# Designing a minibinder against the acetolactate synthase regulatory subunit, one mutation at a time

The target is the acetolactate synthase regulatory subunit from Sphingomonas, possibly one domain of it. It is the partner of an enzyme that starts branched-chain amino acid synthesis. The binder is an 88-residue minibinder.

Target sequence: MTNTDSRPARPGRSRTNPRPIKTPRGDLVLLEVAADDCPQVLLRVLGLVSRDGSIPVTIKASRIDAGIAIAIELDGASSVAGERIAARVAGTPTVREVRLAGRRIA

Starting binder sequence: MSILRKILSNVSARPRIERHGRWLLYFFEVTREELDRVERLLRMEDVEFVRLGDYLILTEEEEKNGEITGYPRIFINVPGSLINFSLQ

Co-folded model of the target and the binder:
Amino acid sequence: MTNTDSRPARPGRSRTNPRPIKTPRGDLVLLEVAADDCPQVLLRVLGLVSRDGSIPVTIKASRIDAGIAIAIELDGASSVAGERIAARVAGTPTVREVRLAGRRIA
Amino acid sequence: MSILRKILSNVSARPRIERHGRWLLYFFEVTREELDRVERLLRMEDVEFVRLGDYLILTEEEEKNGEITGYPRIFINVPGSLINFSLQ
């Protein structure tokens, strides 16, 4: 075991180049929520996204005639994670419609 | 004292303010230390909030003469955050 005379550039690759963590996949999953314009609903939806660990890239909310529309683009969310989030959002009392990647979940 | 006023007492930055109908949006760019300090404040005040990485998000009720006049949304982030917020 001889580590004594090779300092700067070890030929044996003493450190593997960390593969750069791929930036979150370019595939964005769109979560769309229509809800009553209740002051807490944006927080509740975002809290469910946060709890699941998904990364929102874009969060858009707008007033609509019958309430609020929330559109969230999630980077790197698996279809399982997206469906789990959508189901939890759909269970929220003030939520009227949830769509995931254009599909109606509730 | 409103939670907005308490936040203002805990950060050096002034917020950017946008109004979209009844929605009042306050955007604070703060240091990581200030973000953590505000989070501790919100927990101590038992205020509901969401933390998304380097963002804190909360809603407050604005009241005048016993009537709710709006729902300020307060967004606090460290510069360089990757989340794009857009409210209309």

## The site

A computational model supplies both the complexes and the verdicts on binding here; nothing has been measured.

The target offers two surfaces. One is a helical stretch from Pro39 to Ser50, with Leu42, Leu43 and Leu46 as its greasy side chains and Asp37 in the loop just before it. The other is a strand from Val57 to Arg63, whose exposed edge can pair with a strand from the binder.

The starting binder uses both. Its strand 6 (Asn84 to Gln88) runs along the target strand, with backbone hydrogen bonds to Val57, Ile59, Ala61 and Arg63. Its Val50, Leu52 and Ile57 pack against the helix leucines. Trp23 rests on the target's Ala61 and Ile68, while Glu48 forms a salt bridge with the target's Arg44.

Each round below tests one or two mutations on the best design so far, which I call the template.

## Strand 6 and the loops around it

Problem: The first round pairs Y71F with L87R. In the template, Tyr71 sits in a loop and packs on the target's Pro39, while Leu87 in strand 6 packs on Ala61. Is the Y71F, L87R variant a stronger binder than the template?

Solution: No, it is predicted to be much weaker, and the template stays. The model finds no arrangement it trusts, so there are no new contacts to read. Arginine puts a charge where leucine had a greasy contact, which may be part of the trouble, but the two mutations are not separated.

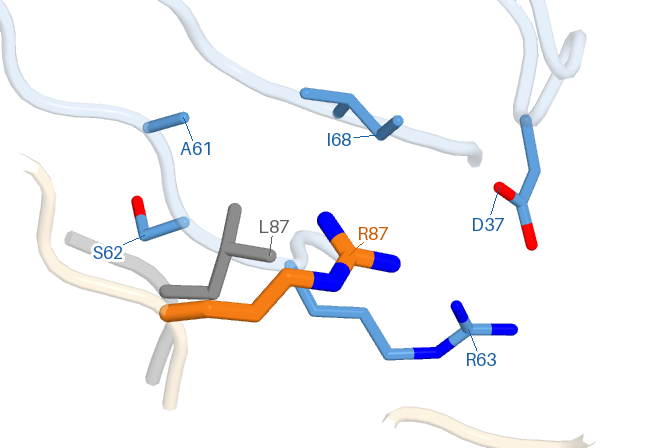
L87R on the binder, old side chain gray and new one orange, beside the target's Asp37, Ala61, Ser62, Arg63 and Ile68 in blue. Dashes in these pictures mark polar contacts in a single prediction; the text follows the consensus of the predictions, so the two can differ.

Problem: N65S changes a loop residue that has no lasting contact with the target. Will N65S let the binder engage the target more strongly?

Solution: Yes, more strongly, by the model's prediction, and N65S joins the template. Ser65 doesn't touch the target either. The one listed change is elsewhere: the binder's Arg22 no longer sits close to the target's Arg63, a pairing of like charges. Whether that explains the gain is unclear.

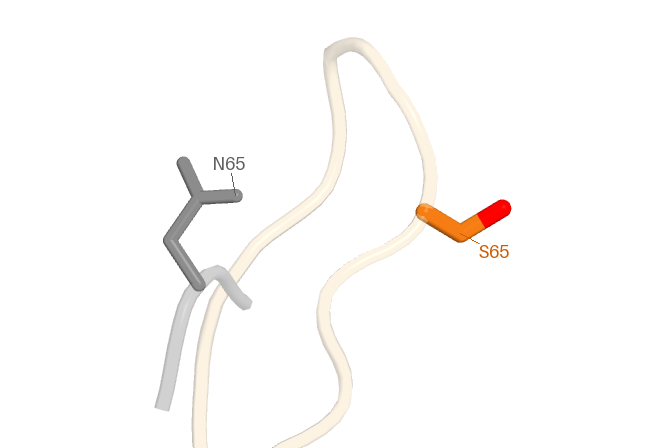
N65S in its binder loop, with the old binder laid onto the new pose and no target residue near enough to draw.

Problem: E48P and L87V come together. Glu48 is a loop residue that packs on the target's Leu43 and pairs with Arg44; Leu87 packs on Ala61. Would ordering E48P, L87V give me a better binder than I have now?

Solution: No, a worse binder is expected, so the template is unchanged. Pro48 makes only slight contact with Leu43 and loses the salt bridge, and Val87 only grazes Ala61. Trp23 gains packing on Ala61 and Ile68, without rescuing the design. Losing an opposite-charge pair and trimming a greasy side chain could both cost binding, but their shares are unknown.

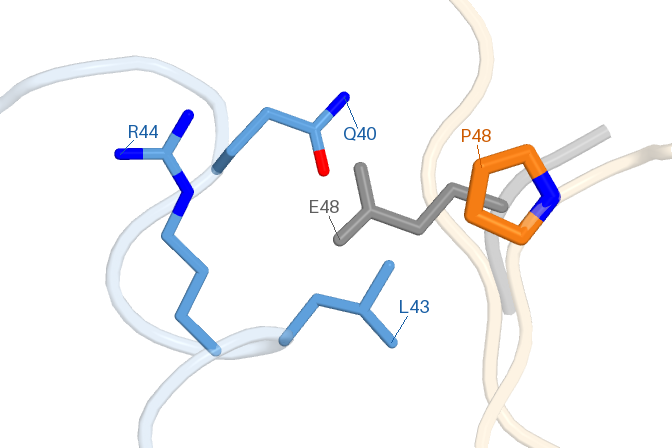
E48P on the binder, facing the target's Gln40, Leu43 and Arg44.

Problem: Q88N shortens the side chain at the end of strand 6. Gln88 bonds through its backbone to the target's Ala61 and Arg63, and packs on Ser62. Is the Q88N variant a stronger binder than the template?

Solution: No, the two are predicted to be equivalent, and the template stays. Asn88 keeps every one of those contacts. The likely reason is that the main links here run through the backbone, which both residues share.

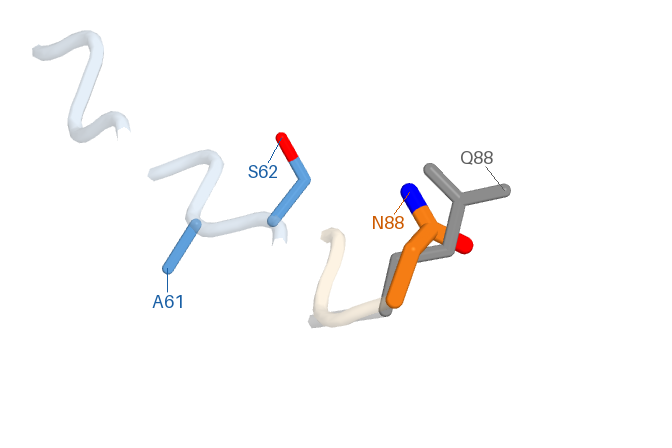
Q88N at the end of strand 6, with the old binder laid onto the new pose, near the target's Ala61 and Ser62.

## The Pro39 to Leu43 stretch

Problem: T59L and R73Y both face the start of the target helix. Thr59, in strand 4, packs on Pro39. Arg73, in strand 5, only brushes Cys38, Pro39, Leu42 and Ile68. Will T59L, R73Y let the binder engage the target more strongly?

Solution: Yes, much more strongly, the model predicts, and both mutations enter the template. Leu59 packs on Pro39 and Gln40. Tyr73 packs on Leu42 and Leu43, and its side chain hydrogen-bonds to the backbone of Pro39 and Leu43. Tyr71 also gains a hydrogen bond to Asp37. A side chain that is both aromatic and polar plausibly suits this spot better than arginine, though the round can't split the credit.

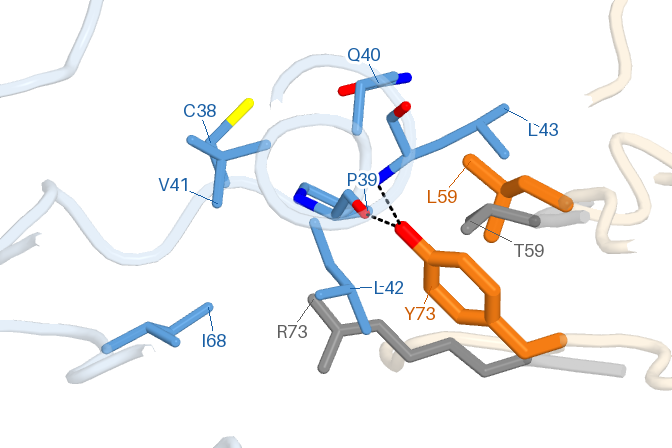
R73Y and T59L on the binder, around the target's Cys38, Pro39, Gln40, Val41, Leu42, Leu43 and Ile68.

Problem: Y73W swaps one aromatic residue for a larger one. Tyr73 packs on Leu42 and Leu43 and hydrogen-bonds to the backbone of Pro39 and Leu43. Would ordering Y73W give me a better binder than I have now?

Solution: No, a much worse binder is predicted, and Tyr73 stays. Trp73 still packs on both leucines but makes neither hydrogen bond, and Tyr71 loses its bond to Asp37. The lost hydrogen bonds are the likeliest cause; greasy contact alone doesn't seem to be enough.

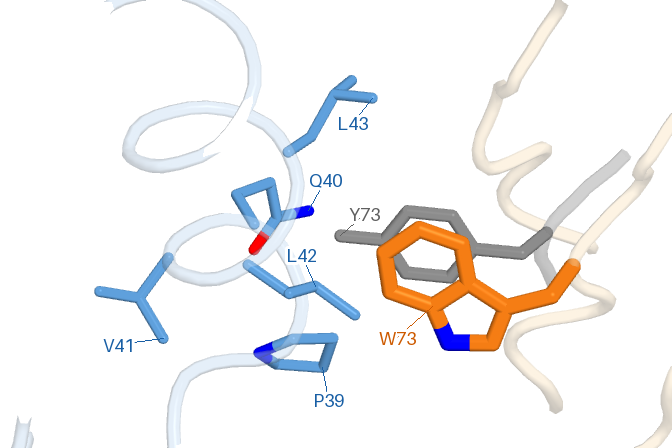
Y73W on strand 5, beside the target's Pro39, Gln40, Val41, Leu42 and Leu43.

Problem: R51W and F85Y touch two different strands. Arg51 hydrogen-bonds through its backbone to the target's Ser50, and Phe85 packs on Ile59. Is the R51W, F85Y variant a stronger binder than the template?

Solution: No, it is predicted to be much weaker, and the template is kept. Yet Trp51 keeps the backbone bond and Tyr85 still packs on Ile59. The only listed loss is Ile83's contact with Pro56, which hardly accounts for so large a drop.

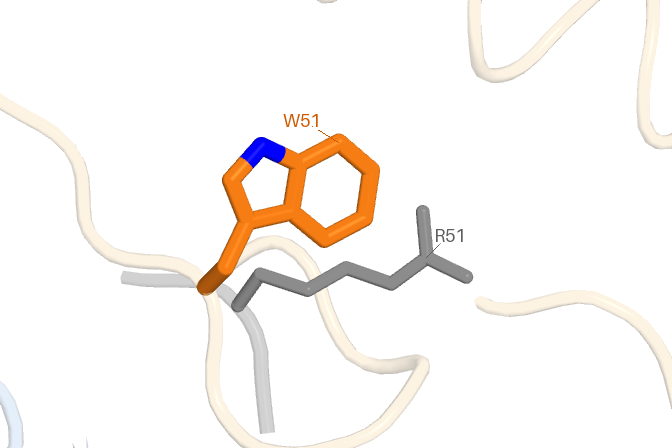
R51W on strand 3 of the binder, with no target residue near enough to draw.

Problem: L59W and L87Y both put an aromatic ring in place of leucine. Leu59 packs on Pro39 and Gln40; Leu87 packs on Ala61. Will L59W, L87Y let the binder engage the target more strongly?

Solution: No, about as strongly, according to the model, so the template doesn't change. Trp59 adds Leu43 to its contacts, and Tyr87 stays on Ala61. Around Asp37 the partners trade places: Trp23 gains a hydrogen bond to it, while Arg22 loses its salt bridge and Tyr71 its hydrogen bond. These gains and losses may roughly cancel.

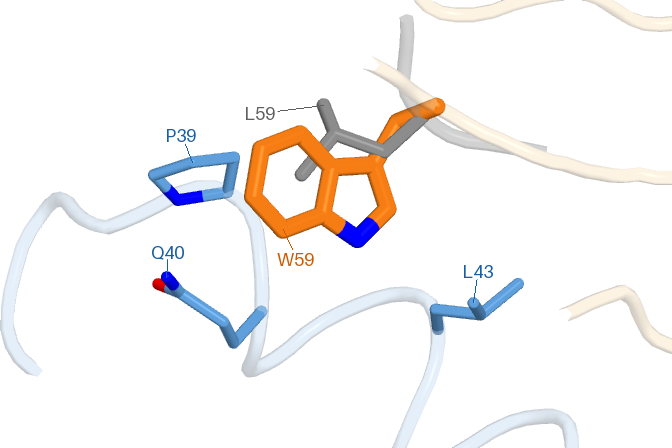
L59W on strand 4, with the old binder laid onto the new pose, near the target's Pro39, Gln40 and Leu43.

Problem: L58F and Y73F are tried together. Leu58 only skims Leu43, while Tyr73 has its packing and its two side-chain hydrogen bonds. Would ordering L58F, Y73F give me a better binder than I have now?

Solution: No, a much worse binder is expected, and the template stands. Phe73 packs on Pro39, Leu42 and Leu43 but makes no hydrogen bond, having no polar group to do it with. That matches the result for Y73W, although L58F may contribute here.

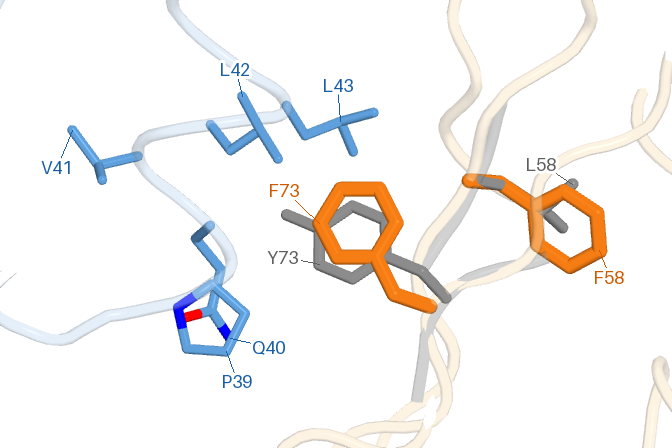
Y73F and L58F on the binder, around the target's Pro39, Gln40, Val41, Leu42 and Leu43.

## Strand 6, Trp23 and the middle of the sheet

Problem: S86I and Q88W enlarge two side chains in strand 6. Ser86 bonds through its backbone to Ile59 and Ala61 and packs on Lys60; Gln88 bonds the same way to Ala61 and Arg63 and packs on Ser62. Is the S86I, Q88W variant a stronger binder than the template?

Solution: No, it is predicted to be equivalent, and the template remains. All the backbone bonds persist, and Trp88 adds packing on Lys60. As with Q88N, the shared backbone pairing probably matters more than the side chain at 88.

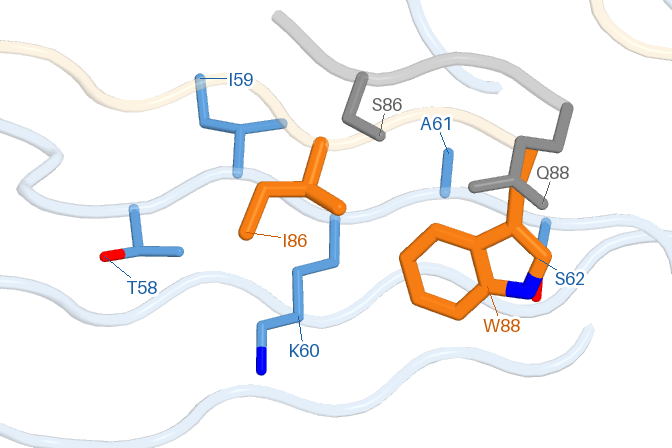
Q88W and S86I on strand 6, along the target's Thr58, Ile59, Lys60, Ala61 and Ser62.

Problem: W23L and L87H change neighbours around Ala61. Trp23, in strand 2, packs on Leu42 and Ala61; Leu87 also packs on Ala61. Will W23L, L87H let the binder engage the target more strongly?

Solution: No, much less strongly, the model predicts, and both old residues stay. Leu23 has only a faint contact with Pro39, while His87 still packs on Ala61. Tyr71 loses its hydrogen bond to Asp37. Leucine's smaller size may leave the surface under Trp23 uncovered, though L87H could share the blame.

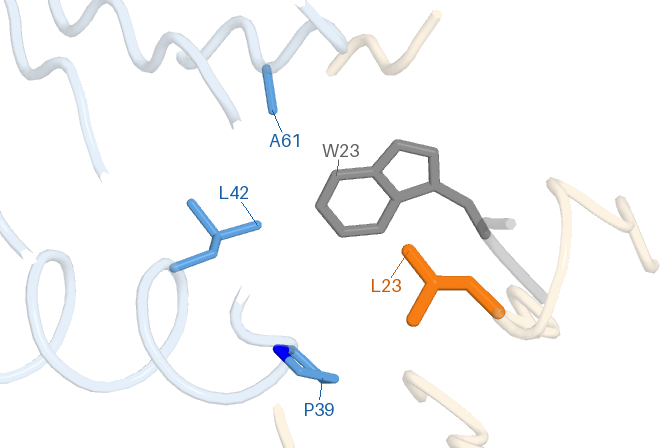
W23L on strand 2, near the target's Pro39, Leu42 and Ala61.

Problem: E61R reverses a charge in a loop, and F85Y comes with it. Glu61 hydrogen-bonds to the target's Gln40, and Phe85 packs on Ile59. Would ordering E61R, F85Y give me a better binder than I have now?

Solution: No, a much worse binder is predicted, and the template stays. The model can't settle on a reliable complex, so the contacts can't explain the fall or divide it between the two mutations.

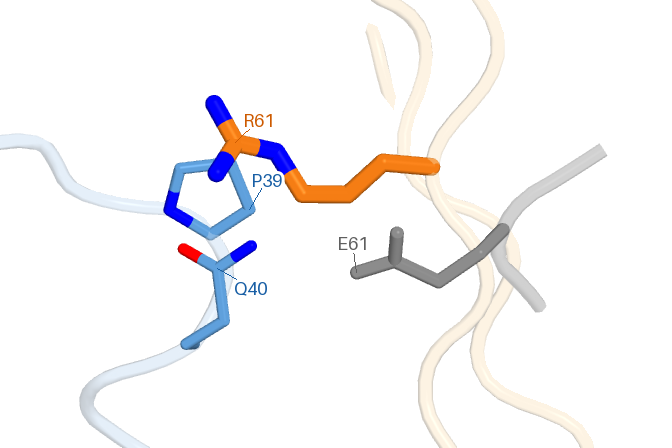
E61R in its loop, with the variant laid onto the earlier design's pose, near the target's Pro39 and Gln40.

Problem: I57N and L58M are side by side in strand 4. Ile57 packs on Leu43, and Leu58 just reaches it. Is the I57N, L58M variant a stronger binder than the template?

Solution: No, it is predicted to be much weaker, and neither mutation is kept. Again no dependable complex emerges. Polar asparagine is a poor match for a leucine contact, which may be why, but L58M isn't tested apart from it.

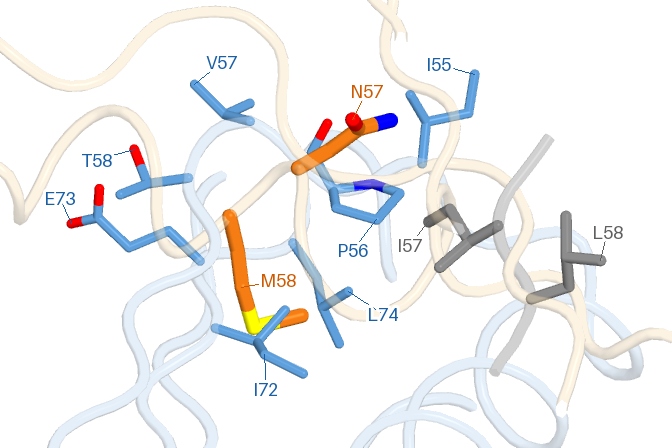
I57N and L58M, with the variant laid onto the earlier design's pose, near the target's Ile55, Pro56, Val57, Thr58, Ile72, Glu73 and Leu74.

Problem: N84D and F85N alter the start of strand 6. Asn84 makes backbone hydrogen bonds with Val57 and Ile59, and Phe85 packs on Ile59. Will N84D, F85N let the binder engage the target more strongly?

Solution: No, much less strongly, by prediction, so the template holds. Asp84 keeps its backbone bonds, but Asn85 scarcely meets Ile59. Replacing a large greasy ring with a small polar group probably hurts, though N84D can't be cleared.

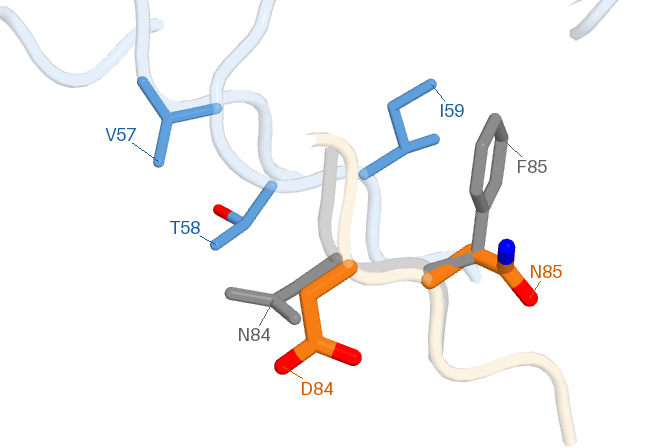
N84D and F85N, with the old binder laid onto the new pose, beside the target's Val57, Thr58 and Ile59.

## Strand 4 against the helix

Problem: L59F tests a ring at 59 by itself. Leu59 packs on Pro39 and Gln40. Would ordering L59F give me a better binder than I have now?

Solution: No, a worse binder is predicted, and Leu59 stays. Phe59 packs on the same two residues, so the contacts don't show why it falls behind.

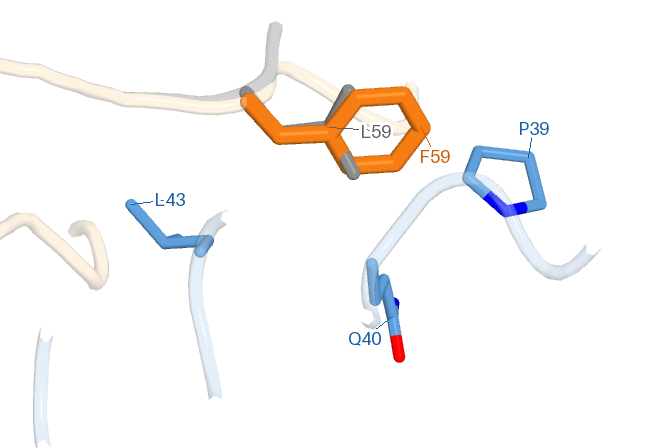
L59F on strand 4, facing the target's Pro39, Gln40 and Leu43.

Problem: I57M replaces a branched greasy side chain with a flexible one. Ile57 packs on Leu43. Is the I57M variant a stronger binder than the template?

Solution: No, it is predicted to be weaker, and Ile57 remains. Met57 packs on Leu46 instead of Leu43, and Leu52 loses its own contact with Leu46. Being greasy is apparently not enough here; the loss of these two contacts may explain the drop.

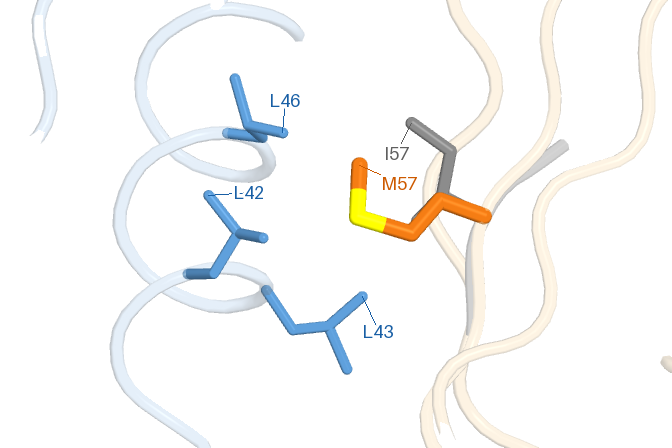
I57M on strand 4, near the target's Leu42, Leu43 and Leu46.

## The charged rim: Asp37, Lys60 and Arg63

Problem: Y71D and S86E each add an acid. Tyr71 hydrogen-bonds to Asp37 and packs on Pro39 and Ile68. Ser86 packs on Lys60 and holds backbone bonds with Ile59 and Ala61. Will Y71D, S86E let the binder engage the target more strongly?

Solution: Yes, more strongly, the model predicts, and both mutations join the template. Asp71 has no lasting contact, so Tyr71's are given up. Glu86 keeps the backbone bonds and the packing on Lys60, where its opposite charge may help. Nearby, Arg22 gains a backbone hydrogen bond to Arg63 and packs on it, as does Trp23. The pair shares the credit.

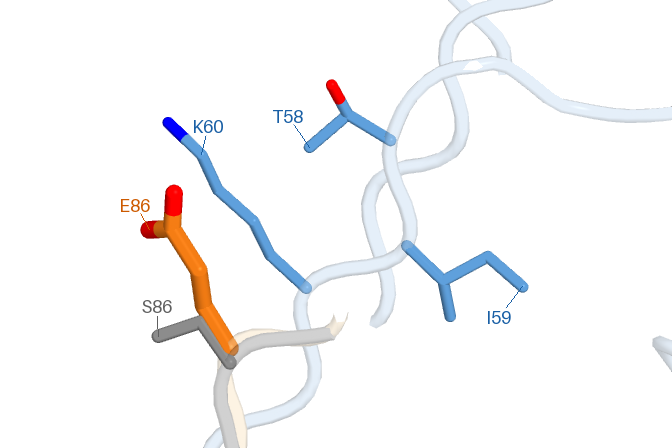
S86E on strand 6, beside the target's Thr58, Ile59 and Lys60.

Problem: R22A and W23Q strip down two neighbours. Arg22 has a salt bridge with Asp37, plus a backbone bond to Arg63 and packing on it. Trp23 packs on Leu42, Ala61 and Arg63. Would ordering R22A, W23Q give me a better binder than I have now?

Solution: No, a worse binder is expected, and the template stays. Ala22 has no steady contact, and Gln23 only touches the edge of Pro39. Losing a charge opposite Asp37 and a large aromatic surface plausibly weakens binding, in unknown proportions.

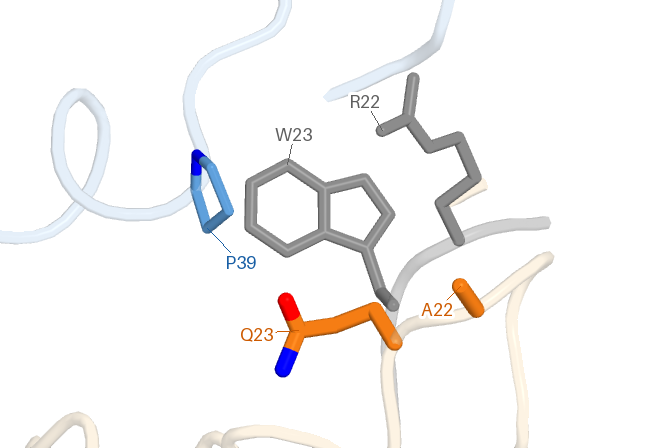
W23Q and R22A, with the old binder laid onto the new pose, near the target's Pro39.

Problem: W23R and F85L come together. Trp23 packs on Leu42, Ala61 and Arg63; Phe85 packs on Ile59. Is the W23R, F85L variant a stronger binder than the template?

Solution: No, it is predicted to be weaker, and the template is kept. Arg23 forms a salt bridge with Asp37 but sits near the like-charged Arg63. Arg22 loses its contacts with Arg63, and Tyr73 its bond to Leu43. Leu85 still packs on Ile59. The crowding of positive charge may outweigh the new salt bridge.

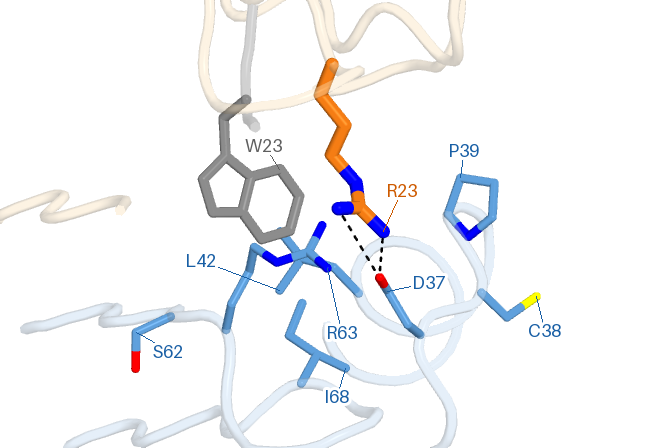
W23R on strand 2, among the target's Asp37, Cys38, Pro39, Leu42, Ser62, Arg63 and Ile68.

## The best design

The best design overall is the one completed by Y71D, S86E. It carries T59L, N65S, Y71D, R73Y and S86E, and is predicted to bind much more strongly than the start.

Final binder sequence: MSILRKILSNVSARPRIERHGRWLLYFFEVTREELDRVERLLRMEDVEFVRLGDYLILLEEEEKSGEITGDPYIFINVPGSLINFELQ

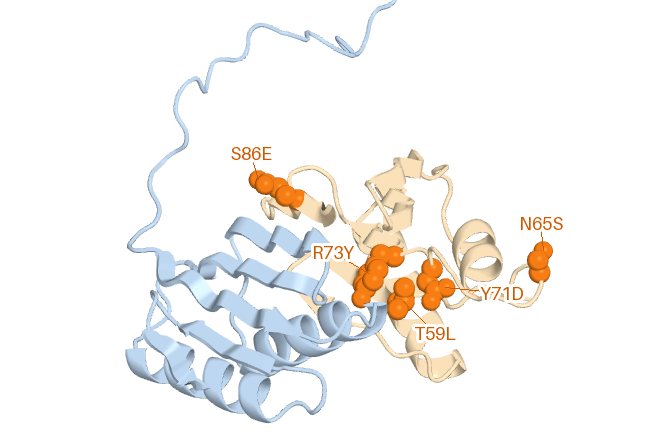
The whole final complex, target pale blue and binder pale orange, with the side chains that differ from the start as orange spheres.

## What this target wants from a binder

Against the helix, the predictions favor tyrosine at 73, which combines packing on Leu42 and Leu43 with side-chain hydrogen bonds to the target backbone. Tryptophan alone, and phenylalanine alongside L58F, both fare much worse. Position 57 favors isoleucine over methionine, and asparagine looks poor in a pair. Position 59 favors leucine over phenylalanine; tryptophan there was neutral when paired with L87Y.

Along the target strand, the predictions favor keeping the backbone pairing of strand 6. Position 88 tolerates varied side chains. Glutamate at 86, near Lys60, is promising but was tested only with Y71D. Phenylalanine at 85 is the safest choice on Ile59, since every design that replaced it was weaker, always with a second mutation present. At 87, leucine is the safe choice, while tyrosine was tolerated in a pair.

At the rim, the predictions favor arginine at 22, opposite Asp37, and tryptophan at 23. Leucine, glutamine and arginine at 23 all came out weaker, each in a pair. What to avoid is extra positive charge near Arg63, or polar side chains where the target offers leucine or isoleucine. Contacts are only a partial guide: N65S helped without touching the target, and L59F hurt with its contacts intact.